The target is the large ribosomal subunit protein uL10 from Actinomycetota. Its site is built mostly from helices, with some strand and loop, and mixes hydrophobic side chains with polar and charged ones.

Target sequence: MLRREKEAVIAEVAELLEGTDTVFVSDYRGLTVAQLSELRGTLRQSGARFKIVKNTLGTLAAERAGRETLKDLLAGPTAVTFCGDDPVAAAKAIADYARTHPQLEVRGGLMAGALLDAGQLRALASLPPRDTLVAQVVGTLAAPMTGLVTVLQGTISGFVRALNQVAEQKAAAGEA

The starting design, a 64-residue minibinder with two helices: SEREREKAKRLGQNFIFYAITAVLLTEAIEAYEEEGSEEVKERIEELKEKAKEEAETIMEIAAS

All structures and binding outcomes here come from computation rather than measurement. Each step makes replacements in the incumbent, the best design so far.

At the start, helix 1 supplies the contacts. Binder I16 and F17 lie against target M111, binder F15 and Y18 meet other hydrophobic side chains, and binder K9 and E27 form salt bridges with target D21 and R122, respectively.

We begin with I16Y/K52R. Put simply, the pair is predicted to make this binder stick far less tightly. Binder I16 rests on target M111, while K52, in helix 2, has no lasting partner. The variant cannot be placed reliably on the target, so contacts cannot tell us which replacement is responsible. The starting design stays.

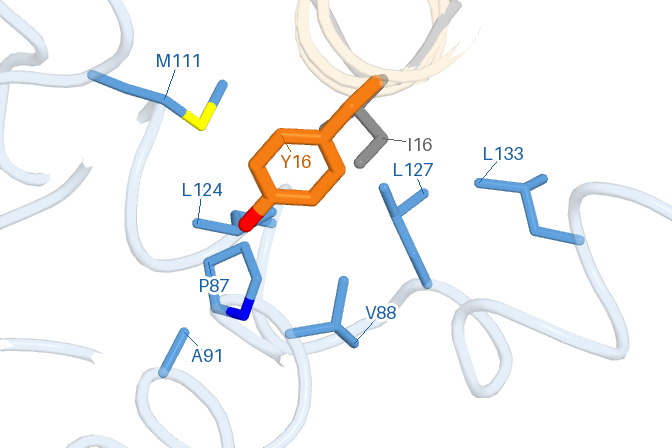
I16Y is overlaid on the earlier pose near target P87, M111 and L127, with the old side chain gray, the new one orange and target residues blue. Only one of the repeated predictions is pictured each time, with dashes for its possible hydrogen bonds; a bond that most other predictions lack is treated as absent in the text.

On the matter of I20S/A55Y, predicted binding suffers greatly. Binder I20 lies against target Q120 and L124, whereas A55 has no regular contact. Serine offers less nonpolar surface and tyrosine adds bulk to helix 2. Either might hurt, but the variant has no dependable pose to inspect, and it is dropped.

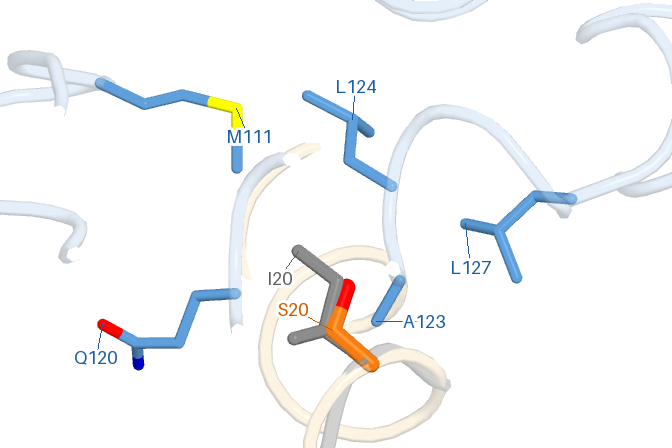
I20S is overlaid on the earlier pose beside target Q120, A123 and L124.

The way I see it, K9Q/I16V/Y18R is a large loss for predicted binding. It removes the charge that pairs with target D21, shortens the side chain on M111, and puts a charge where a ring meets target I156 and F159. All are plausible costs, though the new pose is too uncertain to confirm them.

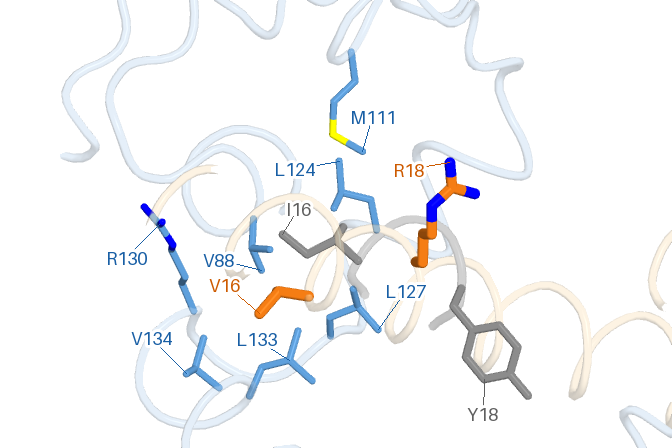
I16V/Y18R is overlaid on the earlier pose near target M111, L127 and R130.

Set against the incumbent, Y18L/E27F is predicted to underperform it. Binder L18 loses the tyrosine's contacts with target I156 and F159, and uncharged F27 gives up the salt bridge to target R122. The pose moves and binder F15 picks up F159, apparently too little compensation.

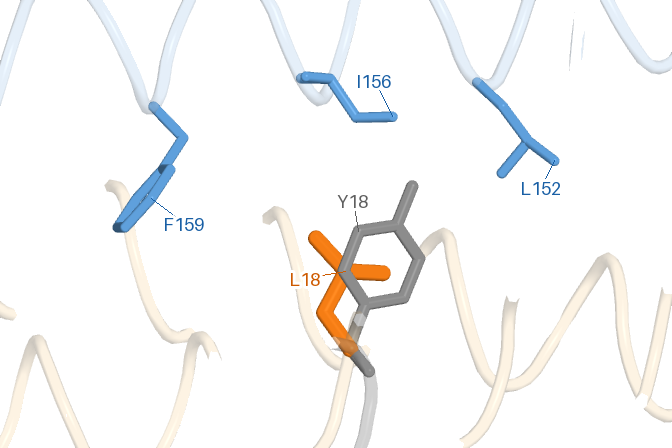
Y18L is shown with target L152, I156 and F159.

Put simply, G12D/F17L is expected to make the binder stick more tightly. Where glycine offers no side chain, binder D12 forms a salt bridge with target K170 in a shifted pose. Binder L17 keeps target M111 and A114 but releases A112 and L116. The new charge pair may outweigh the lost packing, although neither replacement is tested alone. This variant becomes the incumbent.

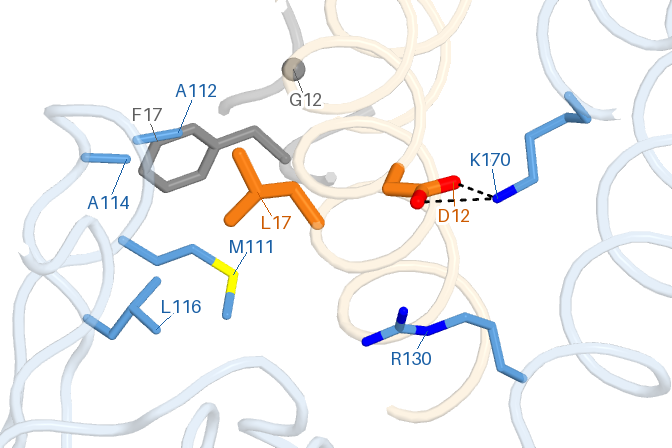
G12D/F17L is shown with target M111, A114, R130 and K170.

As for K7L/A8L, computed binding suffers badly. Both positions sit early in helix 1, where K7 has no stable partner and A8 only grazes target Q169. Such sparse contacts do not explain why the variant lacks a reliable pose.

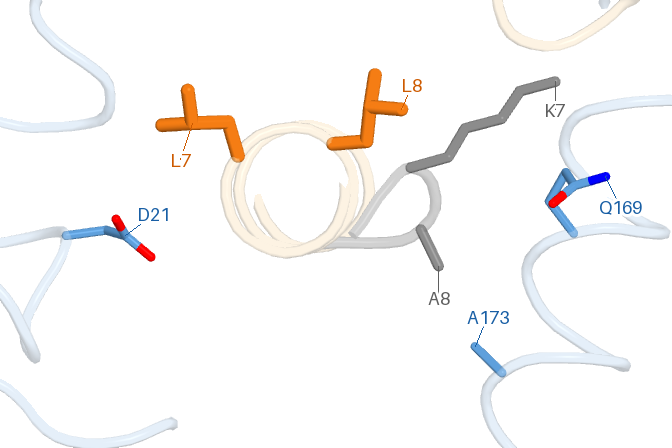
K7L/A8L is overlaid on the earlier pose near target D21, Q169 and A173.

I read E4D/K7I as a heavy loss for modelled binding. Binder E4 merely brushes target Q169, yet again no trustworthy pose emerges. This step and the previous one both remove binder K7, so its charge may matter indirectly, but the accompanying replacements could equally be responsible.

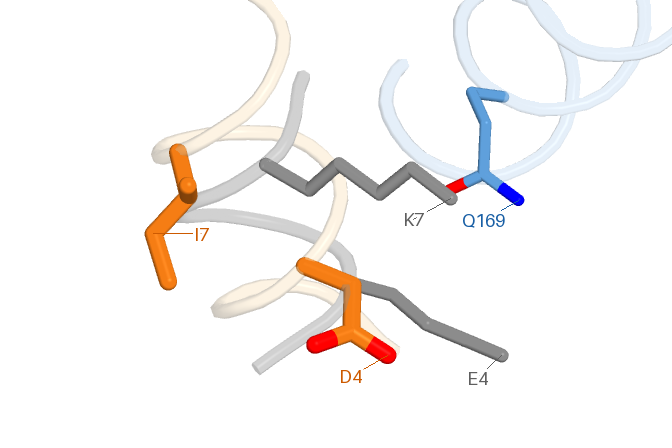
E4D/K7I is overlaid on the earlier pose beside target Q169.

Against the incumbent, F15Y/I16P/I58A falls far short in predicted binding. Beforehand, binder F15 touches target V137, I16 touches target M111, and I58 skims target L141. Afterwards, the placement is uncertain. Proline lacks the backbone hydrogen bond donor that a helix relies on, making it a reasonable suspect.

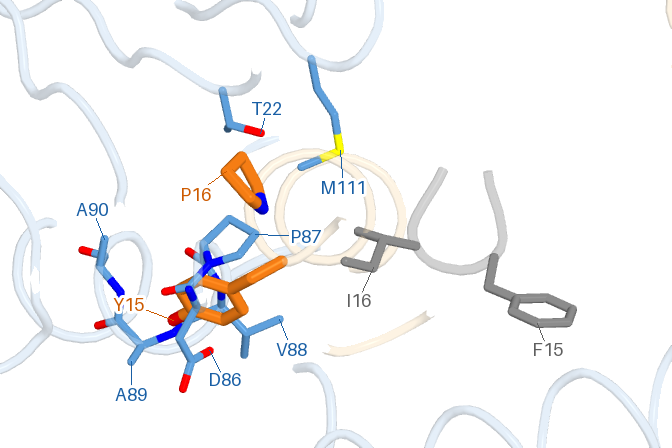
F15Y/I16P is overlaid on the earlier pose near target P87, V88 and M111.

In plain terms, I16Y/Y18F/E56M is predicted to tighten the binder's hold. Binder Y16 reaches beyond target M111 to P87, V88, L124, L127 and L133, a hydrophobic pocket suited to a broad ring. Binder F18 keeps target V137 and L141 and adds F159, while position 56 remains unengaged. Elsewhere, binder L25 and I29 gain target L148 and M145, binder K9 loses its salt bridge, and Q13 moves its hydrogen bond from target D21 to T22.

All three replacements carry forward. Recall that I16Y also appears in the first step: its value seems to depend on the surrounding sequence.

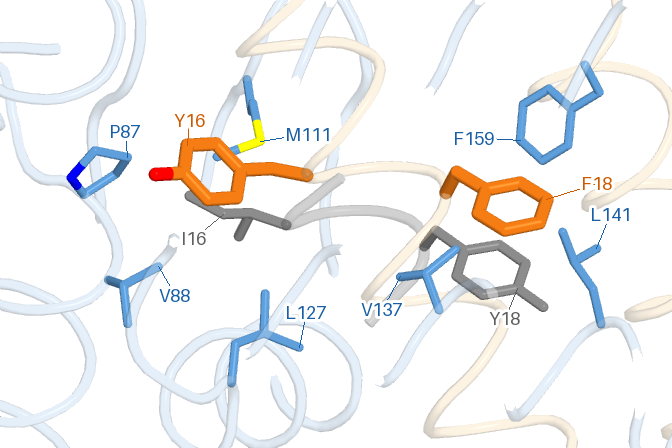
I16Y/Y18F is shown with target P87, V88, M111, V137 and F159.

On the matter of Q13L/K52R, predicted binding improves. Binder L13 surrenders the hydrogen bond to target T22 but still lies against D21 and A112. In helix 2, R52 rests on target V151 and L152, as the lysine does. Leucine may be easier to bury than glutamine, but the contacts do not clearly explain the gain. This is the new incumbent.

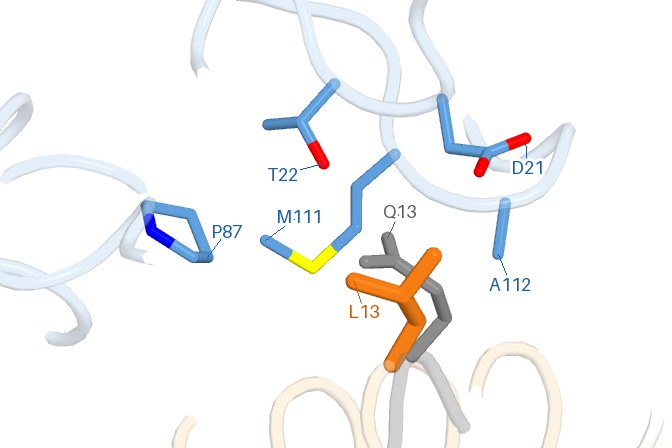
Q13L is shown with target D21, T22 and A112.

As I see it, F15I/E54D is a loss for computed binding. Binder F15 now nestles among target L133, V134, V137, L163 and V166, and isoleucine retains only L133 and V137. The binder shifts, losing the backbone hydrogen bond from its A8 to target Q169 and the packing of its L11 on target Q165 and V166. Binder position 54 has no steady partner either way, so the missing ring is the likelier cause.

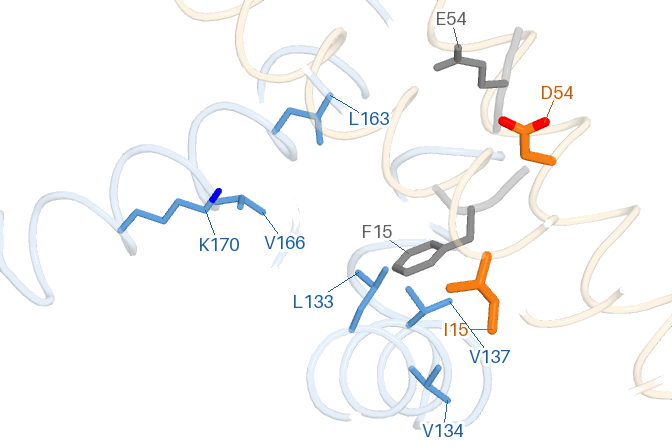
F15I/E54D is shown with target L133, V134, V137, L163 and V166.

Compared with the incumbent, D12E/A19L is predicted to bind less well. Binder D12 by now pairs with target R130 and hydrogen bonds to Q169; the longer glutamate keeps the salt bridge but loses the hydrogen bond. Binder L19 adds target L133 to L127, yet the pose moves and the A8 and L11 contacts go. Extra bulk at either position may unseat helix 1.

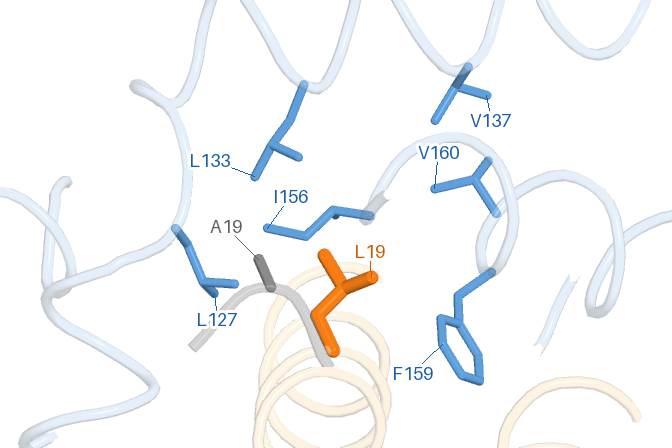
A19L is shown with target L127, L133 and V137.

Put simply, E33L/A62N is expected to loosen the binder's hold greatly. Binder position 33 loses a faint contact with target M145. In helix 2, A62 sits against target A162, whereas N62 hydrogen bonds to the backbone of target L141 in an altered pose. Despite some new packing, the binder's A8 and L11 contacts disappear. Perhaps the original fit has no room for asparagine.

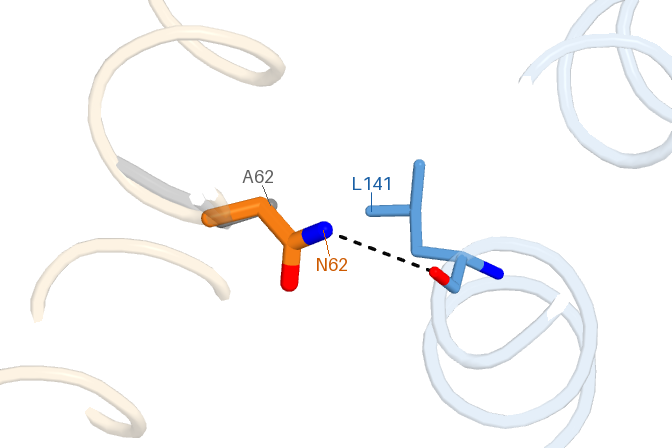
A62N is shown beside target L141, with the old binder overlaid on the new pose.

With Y16W/I20Q/V23M, modelled binding suffers severely. Tryptophan may overfill the pocket around binder Y16, glutamine brings polarity toward target L124, and methionine lengthens the side chain facing target A123. Without a credible pose, these remain conjectures.

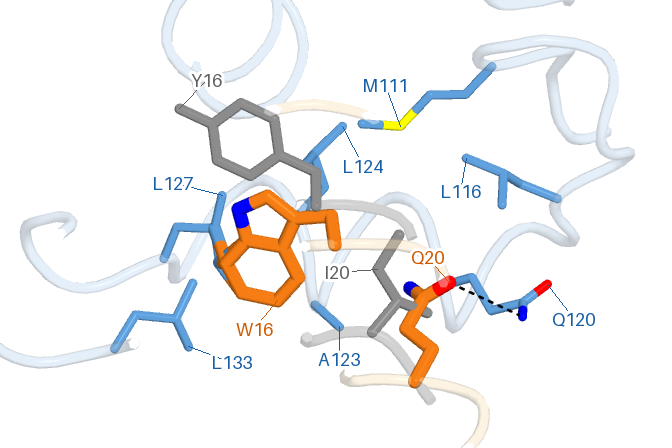
Y16W/I20Q is shown with target M111, Q120, L124 and L127.

To my eye, F15I/A19G is a loss for predicted binding. Binder I15 again holds only target L133 and V137, and G19 scarcely reaches target L127, the alanine's partner. The pose shifts and the binder's A8 and L11 contacts are lost. Seeing this pattern in both F15I variants strengthens the case for phenylalanine.

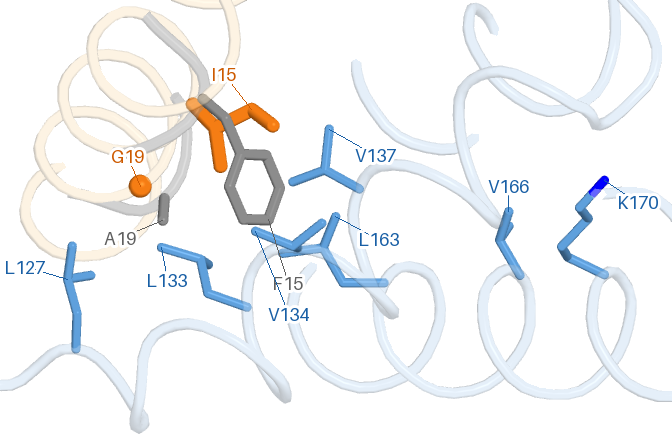
F15I/A19G is shown with target L127, L133, V137 and V166.

Set beside the incumbent, E35A/I58V roughly matches it in predicted binding. Binder position 35 lies in the loop and engages nothing consistently, while valine at 58 preserves the contact with target F159. The trimming appears tolerated, but the incumbent stays.

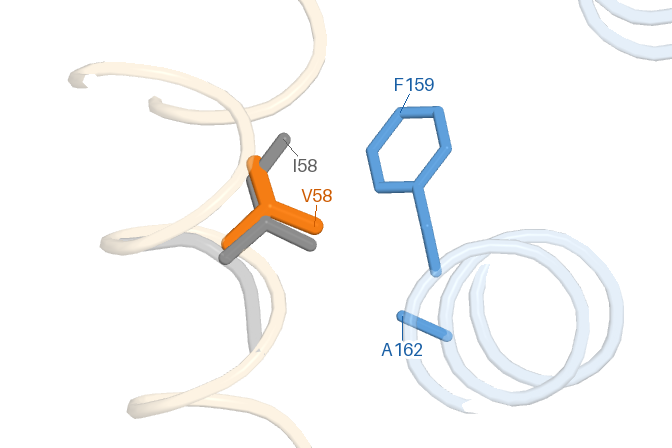
I58V is shown with target F159 and A162.

Simply stated, Y16I/K48M is predicted to make the binder stick less tightly. Binder I16 touches only target M111, vacating the rest of the pocket, and position 48 trades target V151 for L152. Contacts with target Q165, V166 and Q169 also fall away. This fits a preference for tyrosine at 16 in this background, though K48M may contribute.

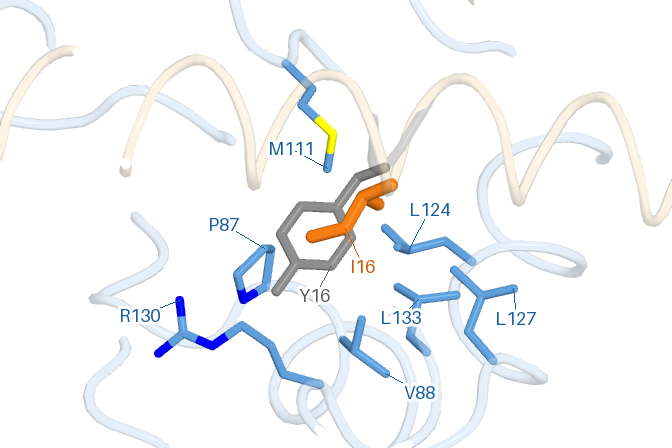
Y16I is shown with target P87, V88, M111, L124 and L133.

On the matter of D12G/K48M, computed binding suffers greatly. Glycine forfeits the salt bridge to target R130 and the hydrogen bond to Q169, and binder M48 has no lasting contact. The binder shifts, losing packing on target Q165 and V166. Since the previous step shares K48M and loses less, removing D12 appears costlier than replacing Y16 with isoleucine.

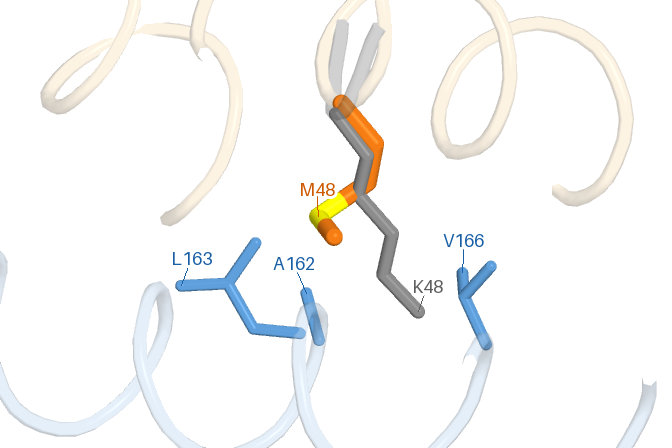
K48M is shown near target A162, L163 and V166, with the old binder overlaid on the new pose.

The best design overall is the incumbent established by Q13L/K52R. It carries G12D/Q13L/I16Y/F17L/Y18F/K52R/E56M, has a confidently modelled interface, and is predicted to bind far better than the start.

Final sequence: SEREREKAKRLDLNFYLFAITAVLLTEAIEAYEEEGSEEVKERIEELKEKAREEAMTIMEIAAS

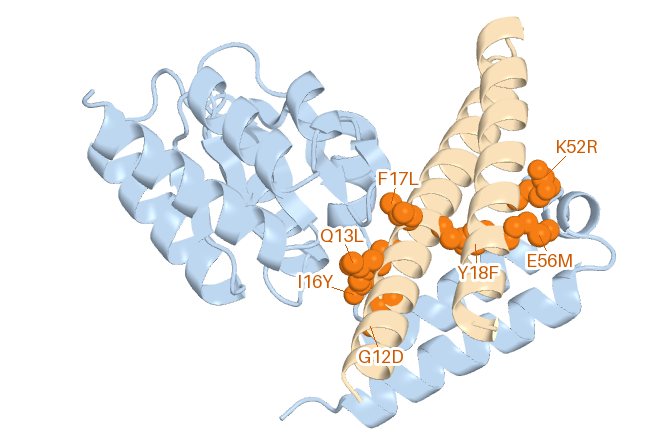
The whole final complex is shown with the target pale blue, the binder pale orange and side chains that differ from the start as orange spheres.

What does this target want? The predictions favor an aromatic center on binder helix 1: F15 against target L133, V137 and V166, Y16 in the pocket around target V88 and M111, and F18 against target V137 and F159. Aliphatic side chains at binder 13, 17, 20, 25 and 29 extend that surface. Charges complete it, with the short acid D12 meeting target R130, and binder K9 and E27 pairing with target D21 and R122 in the final model. On helix 2, K48 and R52 cover target V151, while A55, I58 and M59 surround target F159.

The predictions disfavor variants that remove the central rings or D12, put proline in helix 1, make binder position 20 polar, replace K7 with a hydrophobic residue, or enlarge the alanines at 8, 19 and 62. Because every step combines replacements, each preference is an inference that may change with the surrounding sequence.